Engineer: The target is acyl carrier protein from Gammaproteobacteria: MNSYEQSYQQTLQQLKEKLIELFELEEAELVADARLYQDLDIDSIDTVDLMVELKKHIGKDLSPKLFKDARTIDDVVKIIVEI

The starting nanobody, numbered sequentially, is: QVQLVESGGGLVQAGGSLRLSCAASGFTLSPNVAYWYRQAPGKEREWVAAIRVSDGRTRYADSVKGRFTISRDNAKNTVYLQMNSLKPEDTAVYYCNVVVLVTPFGGDEYWGQGTQVTVSA

Predicted complex (target, then binder):
Amino acid sequence: MNSYEQSYQQTLQQLKEKLIELFELEEAELVADARLYQDLDIDSIDTVDLMVELKKHIGKDLSPKLFKDARTIDDVVKIIVEI
Amino acid sequence: QVQLVESGGGLVQAGGSLRLSCAASGFTLSPNVAYWYRQAPGKEREWVAAIRVSDGRTRYADSVKGRFTISRDNAKNTVYLQMNSLKPEDTAVYYCNVVVLVTPFGGDEYWGQGTQVTVSA
């Protein structure tokens, strides 16, 4: 597994753990192409909690402008890995 | 032009209260999410509170829960931060931030210039 793929899987796991913790979602729902609003019912105010917790855990600057085009779990993970 | 202007900062004794305002011009705050952040000298900027302006749903950092209240007045295109039971560690420049959402996760950010809050012992 290359360095990018290792970072992707680590970040994906971190995101999934926070989604389960914050929103009581089941791991089976958390597929890469799941859309956070349409499929998981996570809205704009819910994402405030998510981003606050991710920043604490990951330590990167998760500015909202970076996520303008993010729709799915996969989108969010890819963006975080490249920061 | 889009502009956010904070006001209401000042010097207050510990235990006191202040009310900050953030007035928006050049766009309507609804349906966006508005935030208050603060930055103390020598520290990183930290999130304080958020409100979804359309329906008034709120979120708070643990350090301010029960002491601070974020609110809005859509008719005045303004967001407020009521700060009660102030402590010296609340001393910071407070910034208003609005994200004009493109997705539920993000969008274009706008920032005010900041307003100084100083809480003396």

Analyst: All structures and binding outcomes here are computed, with no affinity measurements behind them.

Engineer: The binder's D108, in CDR3, forms a salt bridge with the target's K68. What does D108→Y do?

Analyst: It ranks lower than the starting design, which remains the incumbent. No reliable pose emerges, but tyrosine cannot supply the negative charge that probably suited that lysine.

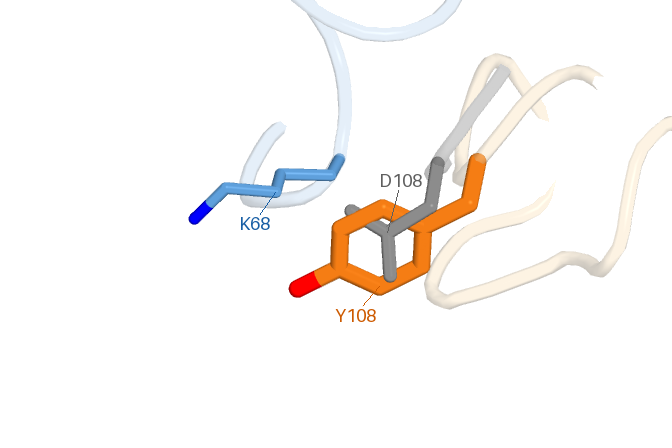
D108→Y near the target's K68, with old side chains gray, new ones orange and target residues blue. Throughout, dashed lines are the polar contacts of just the one model drawn; the text counts only contacts that most of the models share.

Engineer: Next is R59→G/G106→E. In CDR2, R59 lies against the target's I45 and V48 and pairs with D46 and D49. In CDR3, G106 grazes the target's P64, F67 and K68.

Analyst: This mutant scores far below the incumbent, and its placement is uncertain. Losing the salt bridges or crowding the glycine's space could each be responsible.

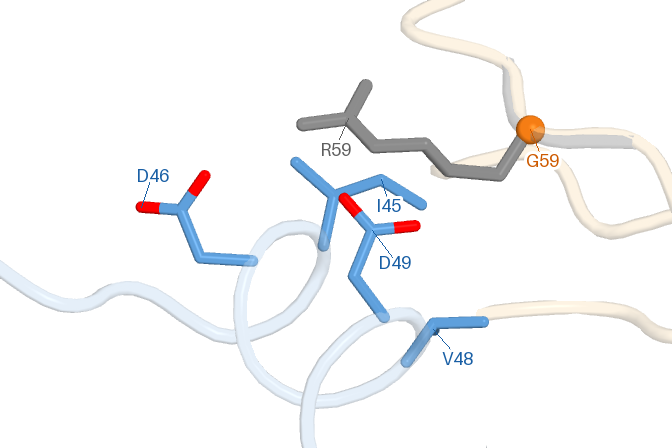
R59→G, overlaid on the earlier pose, with the target's I45, D46, V48 and D49.

Engineer: What about F105→I? This CDR3 ring sits among the target's L36, T47, L50, M51, F67 and V76.

Analyst: It is predicted to strengthen binding and becomes the incumbent. Isoleucine keeps L36, T47, M51 and F67 without reaching L50 or V76, while the binder's T103 gains the target's R71. A smaller hydrophobic group may let the loop settle more comfortably.

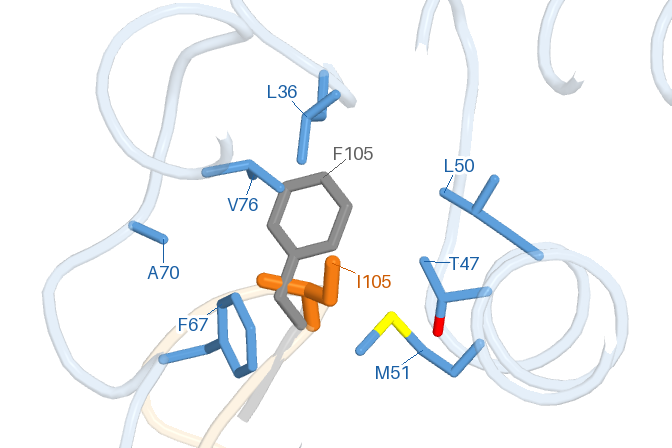
F105→I among the target's L36, T47, L50, M51, F67, A70 and V76.

Engineer: And Y35→T/G106→M? CDR1's Y35 rests on the target's V48, and G106 still only brushes the target.

Analyst: The pair ranks much lower, with no dependable pose. Threonine may be too short to cover V48, or methionine too bulky for the loop.

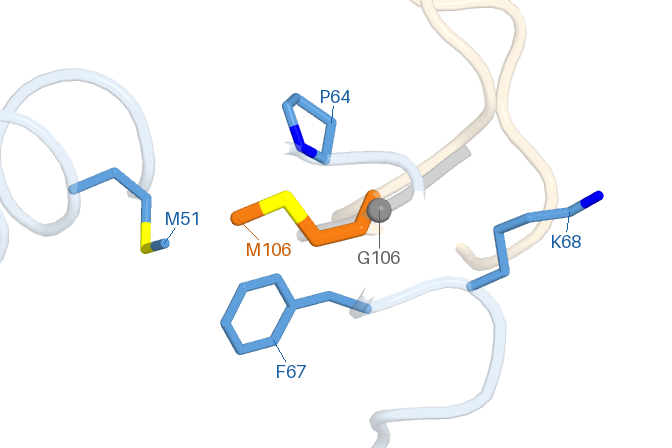
G106→M, overlaid on the earlier pose, with the target's M51, P64, F67 and K68.

Engineer: Consider R59→N/V99→I. R59 pairs with the target's D46 and D49, and CDR3's V99 touches its P64.

Analyst: That is predicted to bind worse. I99 keeps P64, but N59 only skims V48 and D49. I suspect the missing salt bridges, although neither change is isolated.

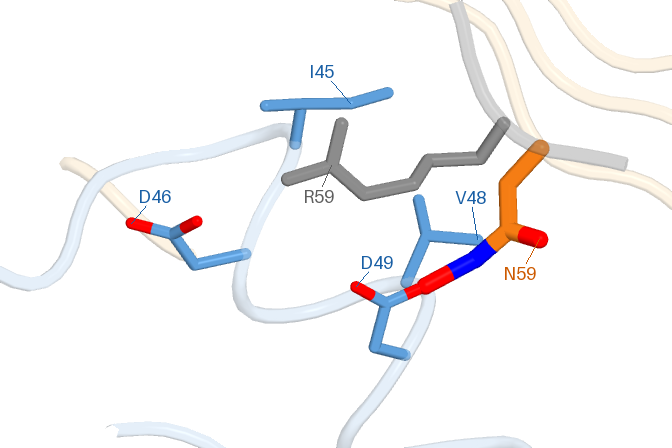
R59→N beside the target's I45, D46, V48 and D49.

Engineer: How does R52→Q/V102→R fare? CDR2's R52 pairs with the target's D43 and touches I45, while CDR3's V102 leans on its K68.

Analyst: It scores above the incumbent, and both changes carry forward. Q52 keeps I45 but gives up the salt bridge. R102 forms one with the target's D69, despite lying near the like-charged K68. The binder's P104 also switches its backbone hydrogen bond from the target's T47 to S44. Either change could account for the gain.

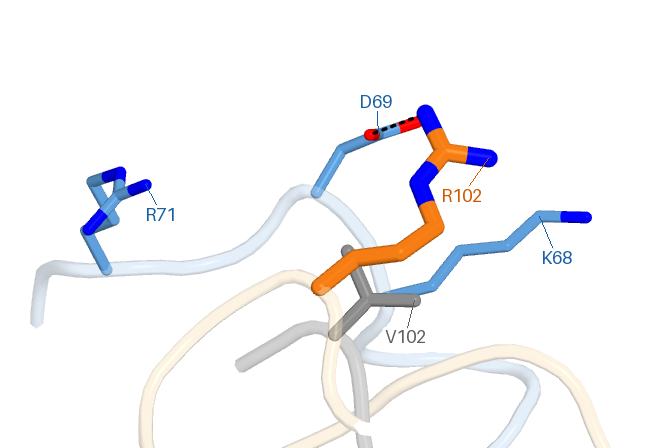
V102→R near the target's K68, D69 and R71.

Engineer: Does R59→K matter, given the arginine's links to the target's D46 and D49?

Analyst: It is predicted to weaken binding. Lysine keeps I45 and the D49 bridge but loses D46 and V48. Charge alone seems insufficient, perhaps because arginine's broad tip can span both aspartates.

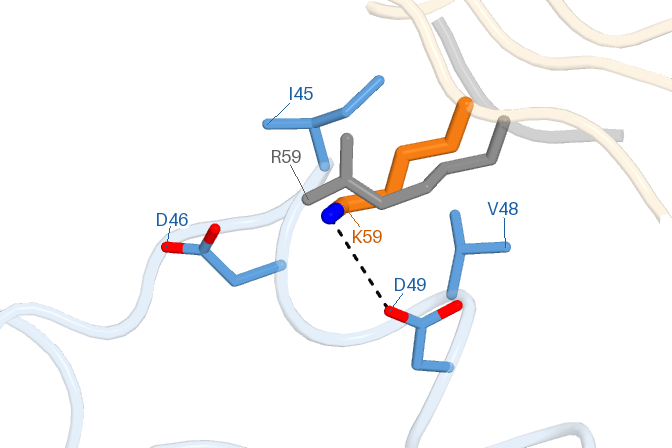
R59→K beside the target's I45, D46, V48 and D49.

Engineer: Take T103→A/P104→L in CDR3. T103 hydrogen-bonds to the backbone of the target's F67 and A70, and P104 touches the target's Y37 and bonds to S44.

Analyst: The mutant ranks lower. Neither new residue holds a stable contact, and the binder shifts position. Removing threonine's hydroxyl may release the loop, though leucine could contribute.

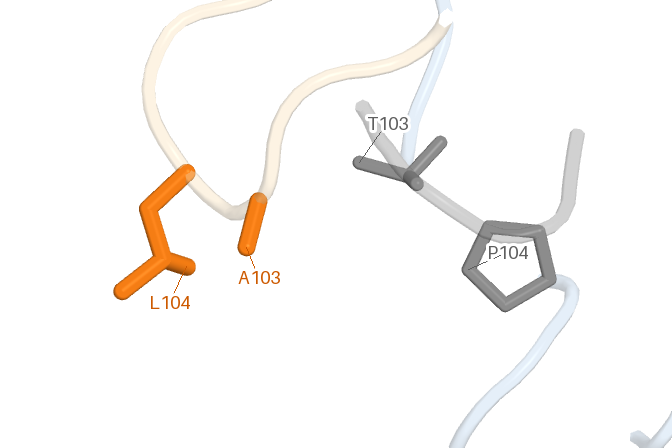
T103→A/P104→L, with the old binder overlaid on the mutant's pose.

Engineer: What of R102→K, where the arginine touches the target's K68 and pairs with D69?

Analyst: It scores about level, so the incumbent stays. Lysine retains K68 and loses the D69 bridge, suggesting that this bridge is dispensable.

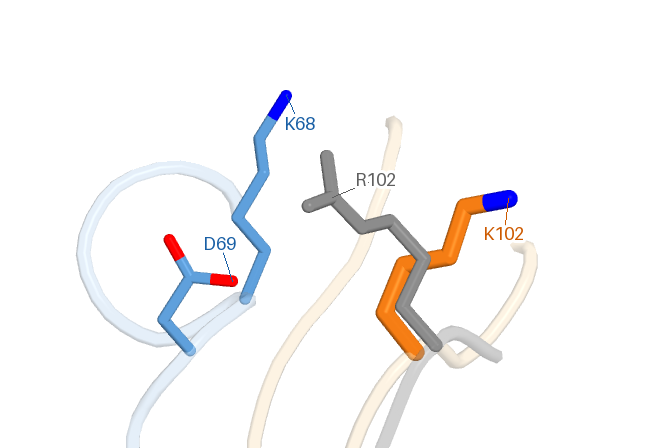
R102→K near the target's K68 and D69.

Engineer: And T103→H alone? Besides its hydrogen bonds, the threonine nestles against the target's D69, A70 and R71.

Analyst: It is predicted to bind worse. Histidine finds no lasting contact and the pose moves. Its ring can form hydrogen bonds, but probably cannot fit where the small hydroxyl did.

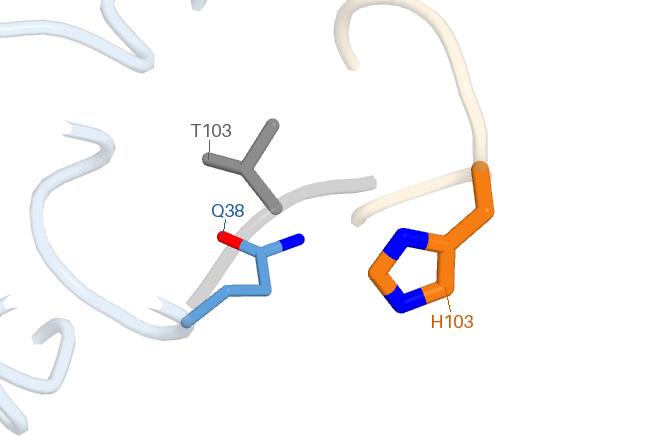
T103→H near the target's Q38, with the old binder overlaid on the mutant's pose.

Engineer: Next comes L101→F/G106→S. CDR3's L101 touches the target's S44, and G106 has no side chain to offer.

Analyst: This ranks far lower. The binder reorients, F101 has no consistent partner, and S106 just grazes the target's R71. Added bulk at either position may distort the loop.

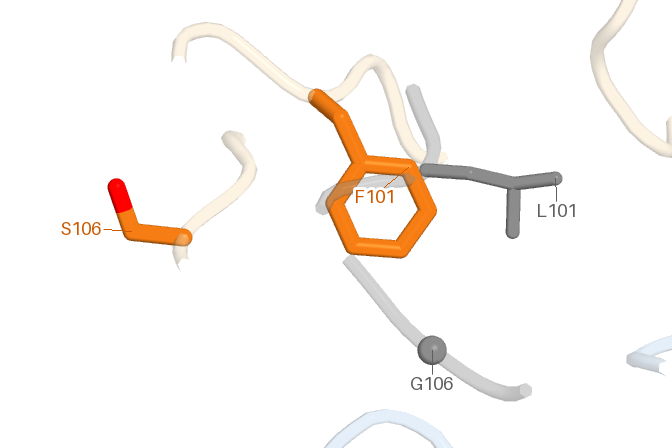
L101→F/G106→S, with the old binder overlaid on the mutant's pose.

Engineer: What happens with A50→L/E109→L? CDR2's A50 lightly touches the target's I45 and V48, and CDR3's E109 forms a salt bridge with its K65.

Analyst: The prediction is much weaker binding. L50 meets V48, but the binder's framework residue W47 loses the target's V48 and V52. L109 touches P64 and K65 without a charge pair. Crowding by the first leucine and lost polarity at the second are both plausible causes.

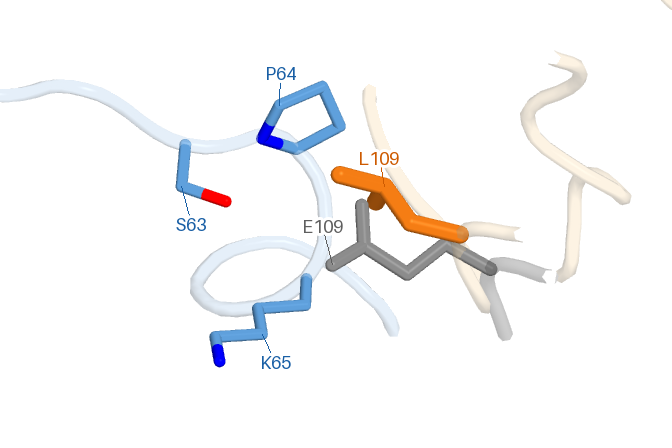
E109→L beside the target's S63, P64 and K65.

Engineer: How about T103→D, replacing the hydroxyl that bonds to the target's F67 and A70 backbone?

Analyst: It scores below the incumbent. The pose changes, leaving aspartate in faint contact with the target's Q38. Like alanine and histidine, it apparently cannot reproduce threonine's hydrogen-bond geometry.

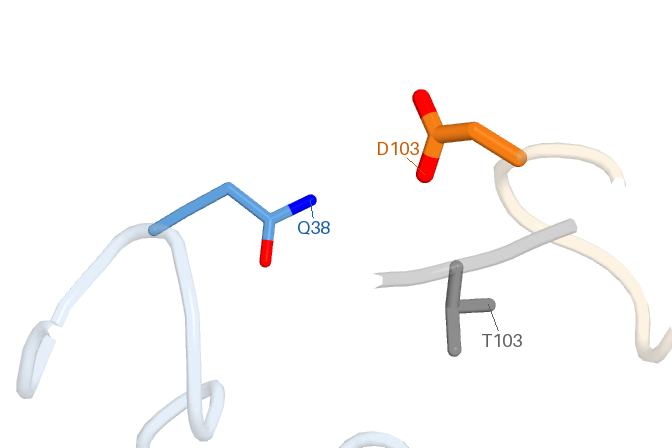
T103→D near the target's Q38, with the old binder overlaid on the mutant's pose.

Engineer: Consider P104→G/I105→L. P104 rests on the target's Y37, and I105 contacts its L36, D43, T47, F67 and A70.

Analyst: The pair ranks far lower. In an altered pose, G104 makes a backbone hydrogen bond to the target's R71, and L105 has no persistent contact. Glycine may loosen the loop, or leucine's shape may fit poorly.

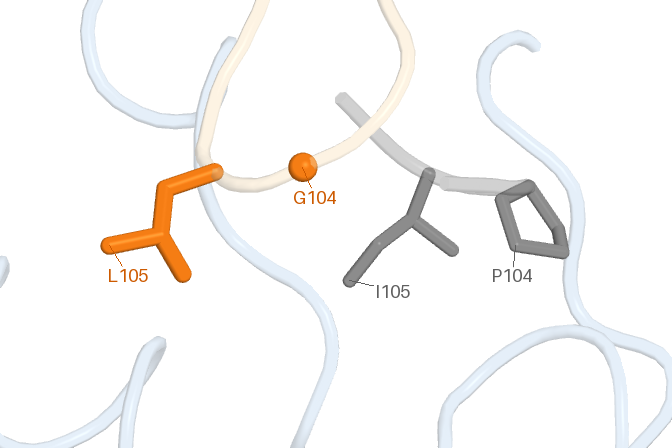
P104→G/I105→L, with the old binder overlaid on the mutant's pose.

Engineer: And R57→A? This CDR2 arginine pairs with the target's D43 and touches I45.

Analyst: It is predicted to weaken binding. Alanine keeps I45 but loses the salt bridge. With position 52 now neutral, R57 was probably the main counter-charge to D43.

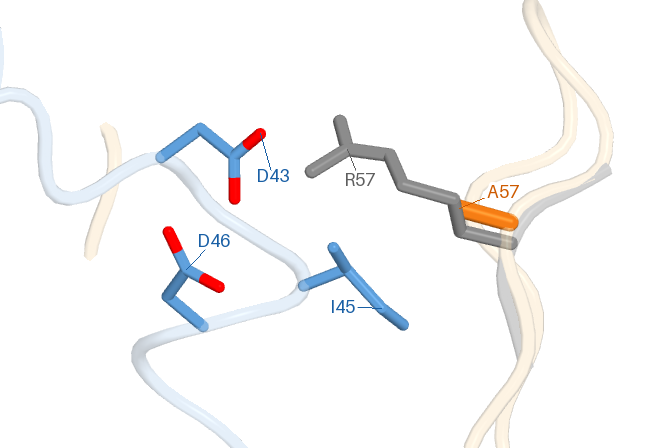
R57→A beside the target's D43, I45 and D46.

Engineer: What does P104→V do? The proline touches the target's Y37 and bonds backbone to backbone with S44.

Analyst: It scores far above the incumbent and takes its place. Valine keeps Y37, adds L36 and D43, and its backbone hydrogen-bonds to T47. The binder's I105 regains the target's M51, while E109 trades its K65 salt bridge for a hydrogen bond to S63. A compact, branched side chain likely fills this spot better than proline, whereas leucine and glycine, each tried with another change, did not stay seated.

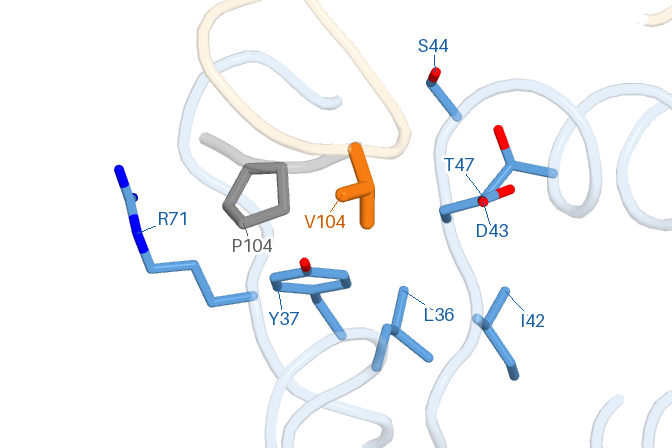
P104→V among the target's L36, Y37, I42, D43, S44, T47 and R71.

Engineer: Which design is best overall?

Analyst: The one carrying R52→Q/V102→R/P104→V/F105→I, which ranks far above the start and has a confidently predicted interface: QVQLVESGGGLVQAGGSLRLSCAASGFTLSPNVAYWYRQAPGKEREWVAAIQVSDGRTRYADSVKGRFTISRDNAKNTVYLQMNSLKPEDTAVYYCNVVVLRTVIGGDEYWGQGTQVTVSA

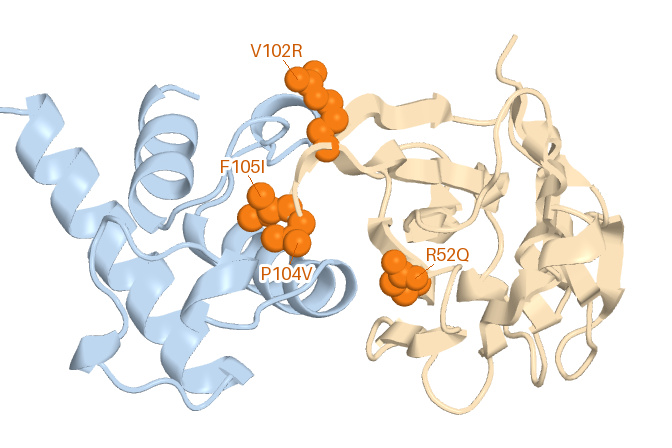
The final complex, with the target pale blue, the binder pale orange and changed side chains as orange spheres.

Engineer: So what does this target want from a binder?

Analyst: The predictions favor compact, branched hydrophobic residues in CDR3, with V104 against the target's L36 and Y37 and I105 against its L36, T47, M51 and F67. Beside them, T103 appears to anchor the loop to the target's backbone. They also favor CDR2 arginines at 57 and 59, facing the target's D43, D46 and D49, and aspartate over tyrosine at 108. Position 102 accepts arginine or lysine.

Avoid replacing T103 or those CDR2 arginines, even R59 with lysine. Be wary of adding a side chain at G106, shrinking Y35, enlarging A50 or L101, or making E109 hydrophobic, though those changes appear only in pairs and their individual costs are unknown.